# Designing an antibody Fv against PTS galactitol transporter subunit IIB

Target, bacterial PTS galactitol transporter subunit IIB: MKQVLVACGAGIATSTVVNNAIEEIAKEHNIKVDIKQIKITEVGPYEDTADLLVTTAMTKKEYKFPVINARNFLTGIGIEETKQQILTELQK

Starting Fv, numbered sequentially along each chain: VH: QVQLVQSGAEVKKPGSSVKVSCKASGYTFSYSEVHWVRQAPGQGLEWMGEITPDNGDTDYNQRFKGRVTITADESTSTAYMELSSLRSEDTAVYYCARFDFDKGVPADIWGQGTLVTVSS VL: DIVMTQTPLSLSVTPGQPASISCRSSQSLLHSFGLTYLHWYLQKPGQSPQLLIYEVSNRASGVPDRFSGSGSGTDFTLKISRVEAEDVGVYYCMQASSSSATFGQGTKLEIK

In silico complex, binder last:
């Protein structure tokens, strides 16, 4: 089961939209996911257990897992590209 | 005190290029998008593309992808739009607008617009 | 590209009367997670555009409650319950649900 961290700077509503999108992608492809909605400053405790970070913030920190920029869920333009990036990481 | 201030009007000849600047103040420039929208005289609005300054990611309207280049300089909080191979139909007012990721509200602040006139 | 079609293209309204502007998209703007990136802008004479309504029905900061937005799928409406002189200008709908953003043609609102 993949552990996915969601960290968005635009408040709880934005994180919920991203969370729901990841759940839909996982359901469509029969992938089990554990999603944690957190602040970007709270990623540290998850560095050894998380598989993916999906965030609207850009962090310069390198993690043991991939980081996907989710700003397209705020704006709408390019959402399909971002959904494909998420799916690719969930299938690894 | 949030504002976007654009460079001044320009007169250009066909075949040349123009580069319009958009200086941001009063907010965190790097955690936003800057969008470019143009308006030909008497016409509607046309989206050209956008940039996310903190990573340089861009999206372009396919109609302009071969001629438009959007860049950003985080150190000066300034975005730029360059349009090449100018034609008379590129005569328009060019606007920048922000999308602040912290607010999540689309294009809530616009620059004053820059008139670019292309004439032979 | 998604084509946005506004009706009417021009509207002349007596002060105090309601106004309604329709915006129709060439394909559905609904995403499976329930969001619709459909926005309304007003461009007053000689000014830059200003945001009125975002995501179908949310009023931007400072926008009077006489403005409301509604709709889903392909059909969207901006309503002004009681038009005032300061409401003159061109109203644009805009979608951002595809690979690019597109605007409607605009609806010019005048006071008669």

All structures and binding outcomes here are computed predictions, not laboratory measurements.

## Candidate 1

Problem: Heavy-chain Y31D and F99I accompany light-chain A101S. F99 rests against target L74 and T75, while Y31 grazes target M58 and A101 grazes target I77. Is this an improvement over the starting design?

Solution: No, it is a large predicted step backward, and the starting design remains the parent. No reliable binding pose emerges. Losing the aromatic ring at heavy-chain 99 is a plausible but unisolated cause.

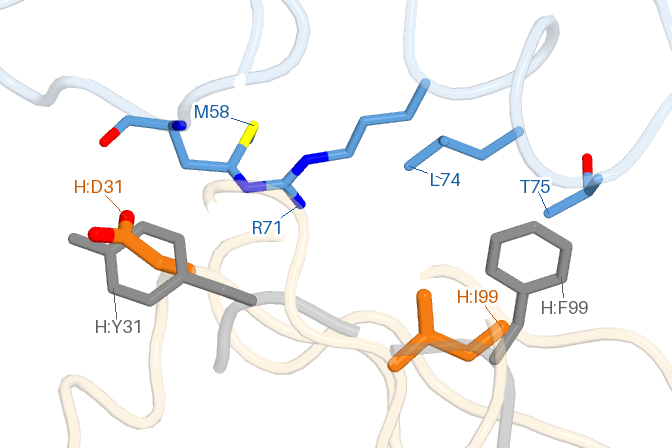
Heavy-chain Y31D and F99I, old side chains gray and new ones orange, with target M58, R71, L74 and T75 in blue. Each close-up shows one of several predicted models, with close polar atoms joined by dashes; a bond that most other predictions lack is treated as absent in the text.

## Candidate 2

Problem: The heavy chain receives Y31D, T52D and D102E. The old residues only brush target M58, R71 and A10, respectively. Evaluate the effect on affinity.

Solution: Predicted affinity increases, making this the parent. Heavy-chain D52 hydrogen-bonds to target N69 and forms a salt bridge with target R71, which also bonds to the heavy-chain S30 backbone. Heavy-chain D31 and E102 touch the target only lightly, so pairing D52's carboxylate with the arginine is the likeliest explanation.

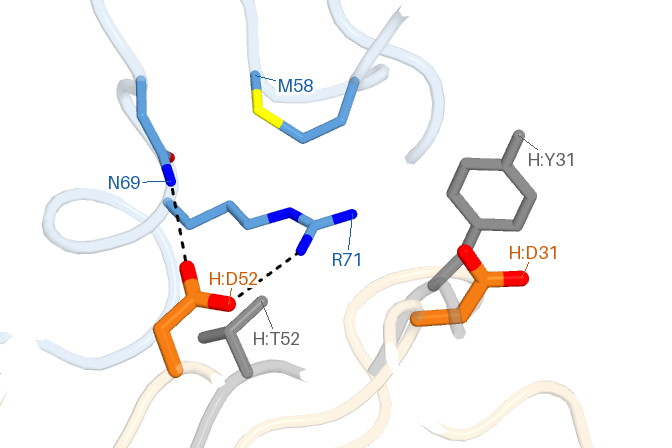
Heavy-chain Y31D and T52D with target M58, N69 and R71.

## Candidate 3

Problem: Heavy-chain D52T replaces the partner of target N69 and R71, and light-chain A96E replaces a small residue lying against target I77. Is an improvement predicted?

Solution: No, a large step backward, so the parent stays. The Fv cannot be placed with confidence. Removing the salt bridge and pushing a charge against a hydrophobic side chain could each be costly.

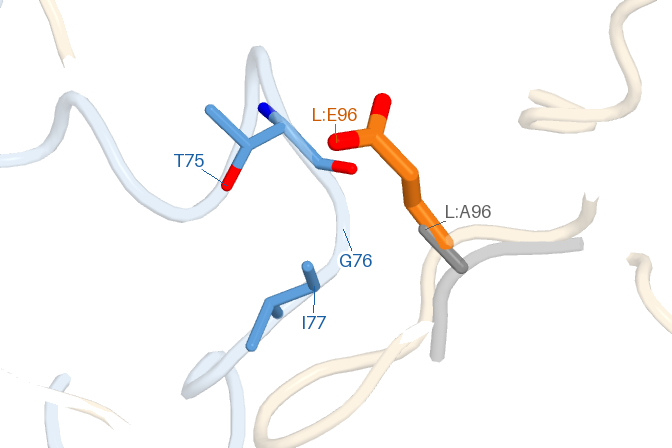
Light-chain A96E, overlaid on the parent's pose, with target T75, G76 and I77.

## Candidate 4

Problem: Heavy-chain D54I and D59N join light-chain H31I and S32R. D54 contacts target M58 and pairs with target K60; D59 contacts target I77 near the like-charged target E81. H31 grazes target I79, and S32 hydrogen-bonds to target E24. Better binder, worse binder, or equivalent?

Solution: A better predicted binder, and all four substitutions carry forward. Light-chain R32 forms a salt bridge with target E24, despite nearby target K83, while light-chain I31 makes no lasting contact. Heavy-chain I54 and N59 keep the packing, though the bridge to target K60 goes. Heavy-chain E102 and light-chain F33 gain hydrogen bonds to target A10 and N20, respectively. Better charge matching near target E24 and E81 may explain the gain.

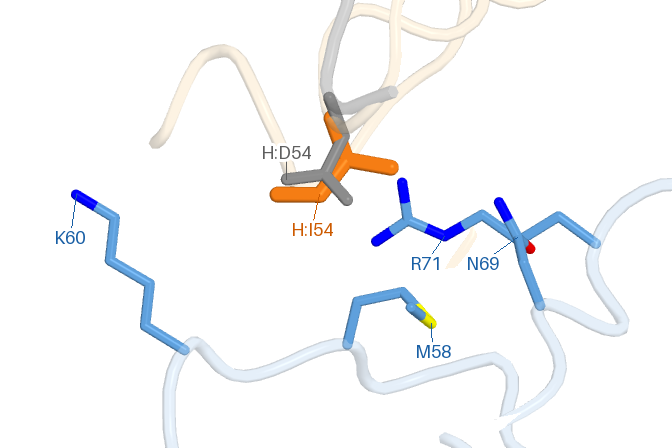
Heavy-chain D54I with target M58, K60, N69 and R71.

## Candidate 5

Problem: The light chain receives A60F and S98K. A60 has no stable target contact, while S98 makes backbone hydrogen bonds with target G76 and G78. Does this improve on the parent?

Solution: No, it is predicted to be on par, and neither substitution is kept. Light-chain F60 stays out of contact, and K98 retains the bond to target G78. Bonding through the backbone probably lets this position tolerate another side chain.

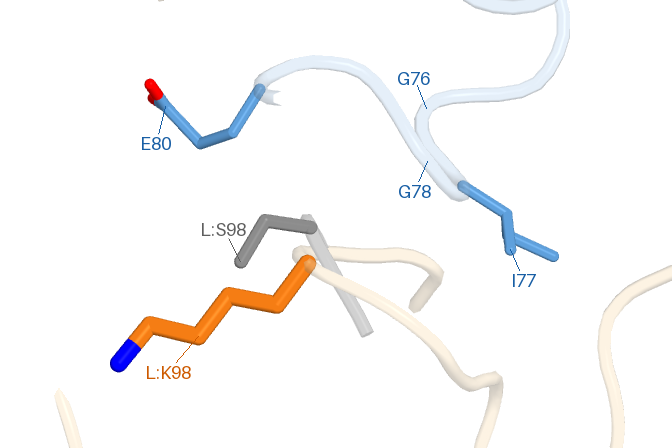
Light-chain S98K with target G76, I77, G78 and E80.

## Candidate 6

Problem: The heavy chain receives D52T, I54L and K103Q. D52 bonds to target N69 and R71, I54 contacts target M58, and K103 brushes target T14. How does affinity respond?

Solution: Predicted affinity falls sharply, and the parent stands. Heavy-chain L54 still meets target M58 and Q103 loses only a marginal contact, but T52 forfeits both polar interactions. As in candidate 3, losing the aspartate is a leading suspect.

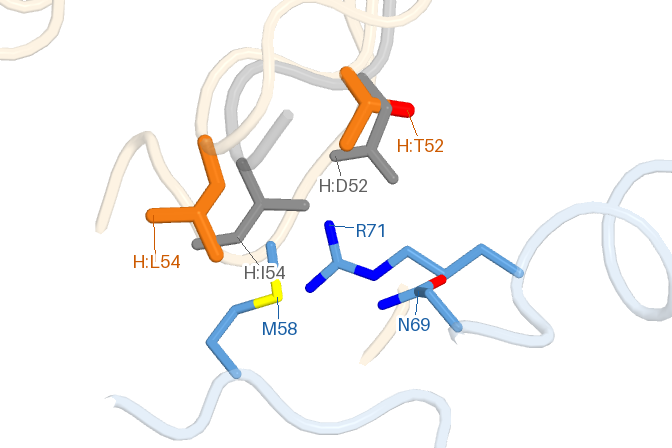
Heavy-chain I54L and D52T with target M58, N69 and R71.

## Candidate 7

Problem: Heavy-chain G104A accompanies light-chain S98K. G104 grazes target T14, and S98 bonds to the target backbone at G76 and G78. Should we expect an improvement?

Solution: No, predicted binding is roughly equal, and the parent is retained. Heavy-chain A104 merely brushes target T14 and L74, and light-chain K98 keeps the bond to target G78. Heavy-chain E74 gains a salt bridge to target K60 while light-chain F33 loses contacts, perhaps an even trade.

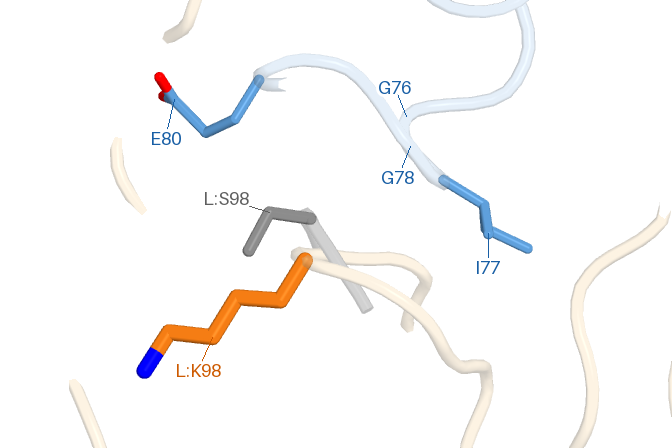
Light-chain S98K beside target G76, I77, G78 and E80.

## Candidate 8

Problem: Heavy-chain E102R joins light-chain F33R, Y54M and S99W. E102 engages target G9 and A10, and F33 nestles among target V17, N20, A21, E24, F73 and I79. Y54 has no stable contact, and S99 grazes target I77. Better, worse, or equivalent?

Solution: A far worse predicted binder, with no dependable pose, and it is discarded. Arginine probably suits the largely hydrophobic site of light-chain F33 poorly, although the heavy-chain charge reversal or the bulky tryptophan could also contribute.

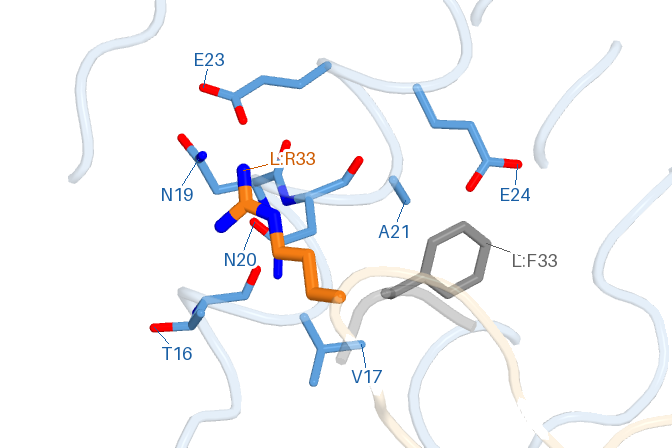
Light-chain F33R, overlaid on the parent's pose, with target V17, N20, A21 and E24.

## Candidate 9

Problem: Heavy-chain K103S accompanies light-chain Y37M. K103 brushes target T14. Y37 hydrogen-bonds to the target F73 backbone and lies against target F73, T75, G76 and I79. Is this an improvement?

Solution: No, it is a predicted step backward, leaving the parent in place. Heavy-chain S103 still brushes target T14, whereas light-chain M37 packs only against target L74. Methionine has neither ring nor hydroxyl, which likely explains the loss.

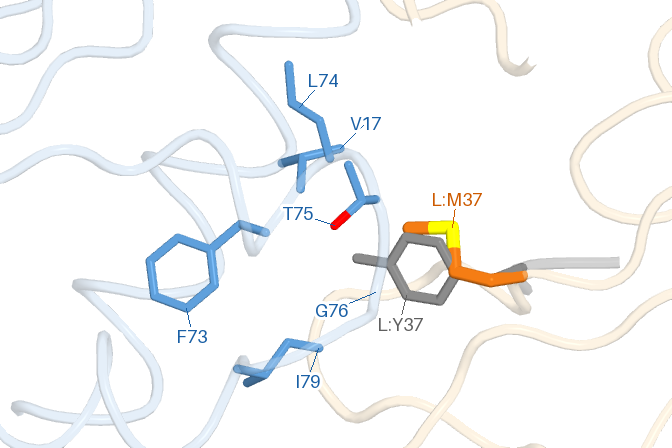
Light-chain Y37M with target F73, L74, T75, G76 and I79.

## Candidate 10

Problem: Heavy-chain E50Q and E102D join light-chain L35N and A96V. E50 and A96 contact target I77, E102 engages target G9 and A10, and L35 contacts target V17. Evaluate the effect on affinity.

Solution: Modelled affinity decreases, so nothing carries forward. Heavy-chain Q50 and light-chain V96 still meet target I77, but the shorter heavy-chain D102 loses its contacts. Light-chain N35 only grazes target V17, and light-chain F33 stops packing there. These losses seem to outweigh new bonds, including a salt bridge from light-chain R32 to target E28.

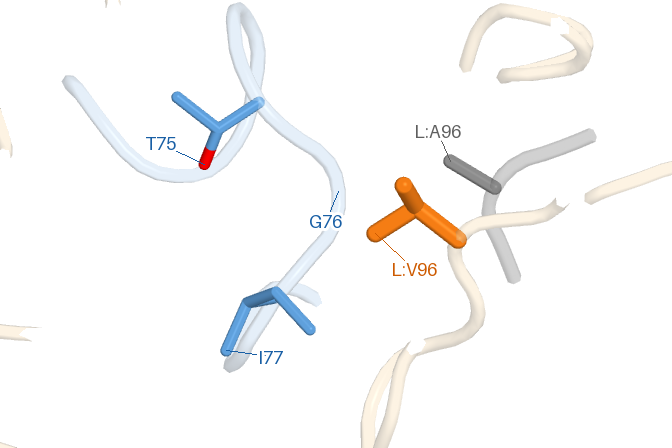
Light-chain A96V with target T75, G76 and I77.

## Candidate 11

Problem: Heavy-chain D31I and N55L accompany light-chain S100V. The old residues lightly touch target R71, N69 and I77, respectively. Is this predicted to surpass the parent?

Solution: No, it falls far behind and is dropped. Heavy-chain L55 packs against target N69, heavy-chain I31 loses contact, and light-chain V100 changes little. Target R71 gains a salt bridge with heavy-chain E33 but loses its bond to heavy-chain S30, and heavy-chain E102 releases target G9 and A10. Hydrophobic residues may disturb this polar region, though the contacts do not fully explain so large a drop.

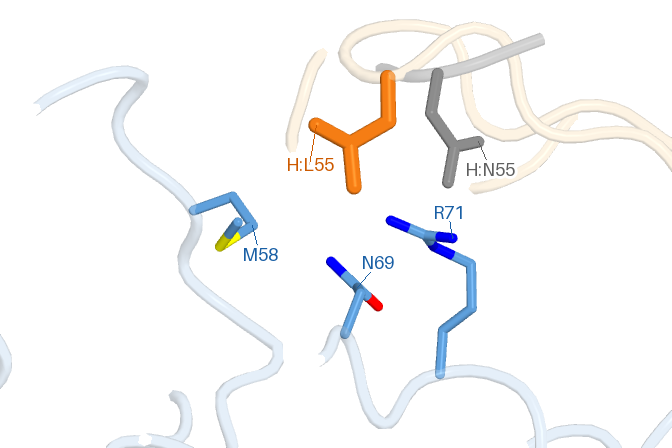
Heavy-chain N55L with target M58, N69 and R71.

## Candidate 12

Problem: Heavy-chain A107L accompanies light-chain S98K. A107, in CDR-H3, has no stable target contact; S98 bonds to the target backbone at G76 and G78. Better, worse, or equivalent?

Solution: A better predicted binder, which becomes the parent. Heavy-chain L107 remains out of contact, light-chain K98 keeps the bond to target G78, and light-chain Y37 regains packing with target L74. Since candidates 5 and 7 carry S98K without benefit, A107L may be responsible, perhaps by steadying its loop. The contacts alone do not explain the gain.

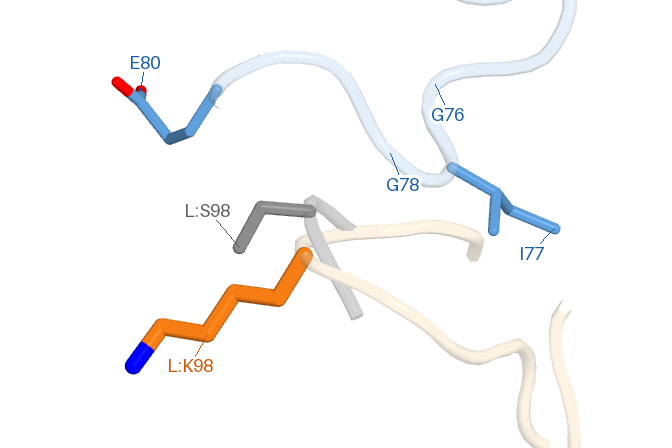
Light-chain S98K near target G76, I77, G78 and E80.

## Candidate 13

Problem: The heavy chain receives I54E, F99A and F101Y. I54 contacts target M58, both phenylalanines cover target L74 and T75, and F101 also meets target R71. Does this improve binding?

Solution: No, it is a large predicted step backward, and the parent stays. No trustworthy pose results. Alanine probably leaves a gap beside target L74, echoing candidate 1, but the other substitutions may share the blame.

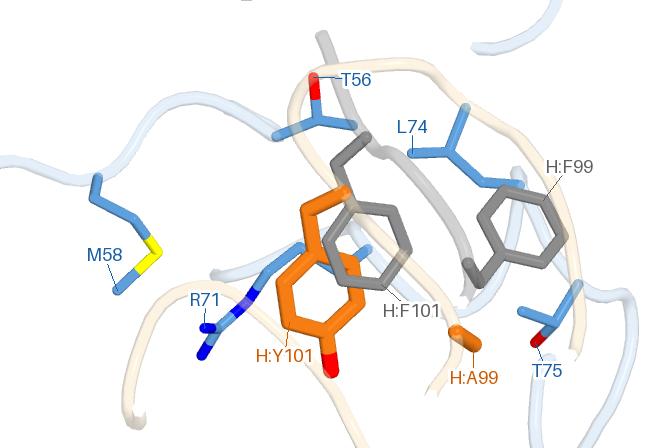
Heavy-chain F101Y and F99A with target R71, L74 and T75.

## Candidate 14

Problem: The light chain receives R32S and F33N. R32 forms salt bridges with target E24 and E80, and F33 spans the helical surface around target V17, A21, F73 and I79. What happens to affinity?

Solution: Computed affinity decreases, and the parent is kept. Light-chain S32 only brushes target E24 and K83, and light-chain N33 retains just target V17. Lost charge pairing and lost aromatic packing probably both matter.

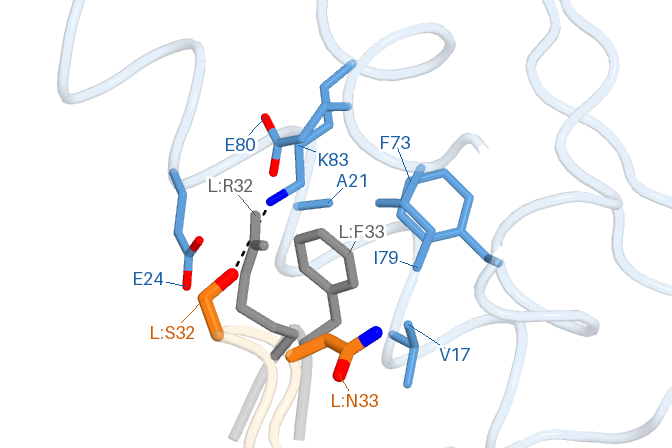
Light-chain F33N and R32S with target V17, A21, E24, F73, I79 and E80.

## Candidate 15

Problem: The heavy chain receives E50D, D52N and F99G. E50 grazes target I77, D52 bonds to target N69 and R71, and F99 covers target L74 and T75. Is an improvement expected?

Solution: No, predicted binding is far worse, with no reliable pose, and the parent stands. Asparagine cannot form a salt bridge and glycine has no side chain to pack, so either could account for the result.

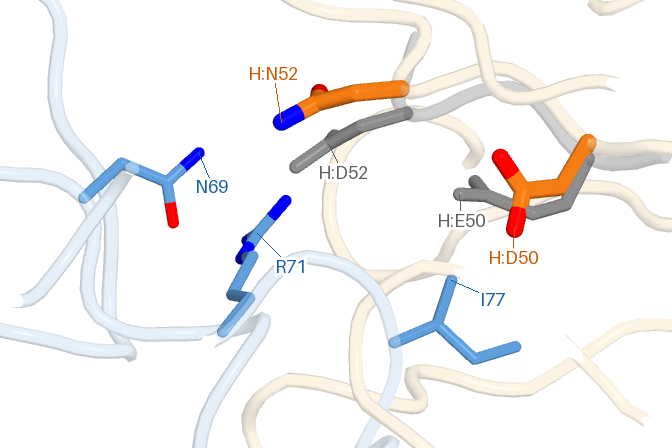
Heavy-chain D52N and E50D, overlaid on the parent's pose, with target N69, R71 and I77.

## What the predictions favor

Candidate 12 is the best design, predicted to bind far better than the start. It carries heavy-chain Y31D, T52D, D54I, D59N, D102E and A107L, plus light-chain H31I, S32R and S98K.

Its sequence: VH: QVQLVQSGAEVKKPGSSVKVSCKASGYTFSDSEVHWVRQAPGQGLEWMGEIDPINGDTNYNQRFKGRVTITADESTSTAYMELSSLRSEDTAVYYCARFDFEKGVPLDIWGQGTLVTVSS VL: DIVMTQTPLSLSVTPGQPASISCRSSQSLLIRFGLTYLHWYLQKPGQSPQLLIYEVSNRASGVPDRFSGSGSGTDFTLKISRVEAEDVGVYYCMQASKSSATFGQGTKLEIK

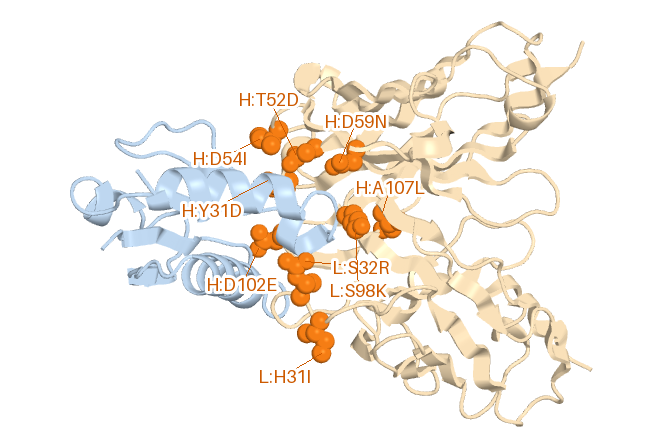
The final complex, target pale blue and Fv pale orange, with side chains that differ from the start as orange spheres.

The predictions favor an aromatic core: heavy-chain F99 and F101 over target L74 and T75, light-chain Y37 bonded to the target F73 backbone, and light-chain F33, with L35 alongside, against target V17. Heavy-chain W47 and N59 and light-chain A96 give target I77 uncharged packing partners.

Around that core they favor matched polar groups: aspartate at heavy-chain 52 for target N69 and R71, arginine at light-chain 32 for target E24 and E80, and glutamate at heavy-chain 102 to reach the target A10 backbone. Leucine at heavy-chain 107 may help indirectly.

They disfavor removing the core rings, neutralizing heavy-chain D52, placing a charge at light-chain 96, or making heavy-chain 31 and 55 hydrophobic. Because every candidate combines substitutions, each single-position preference remains an inference.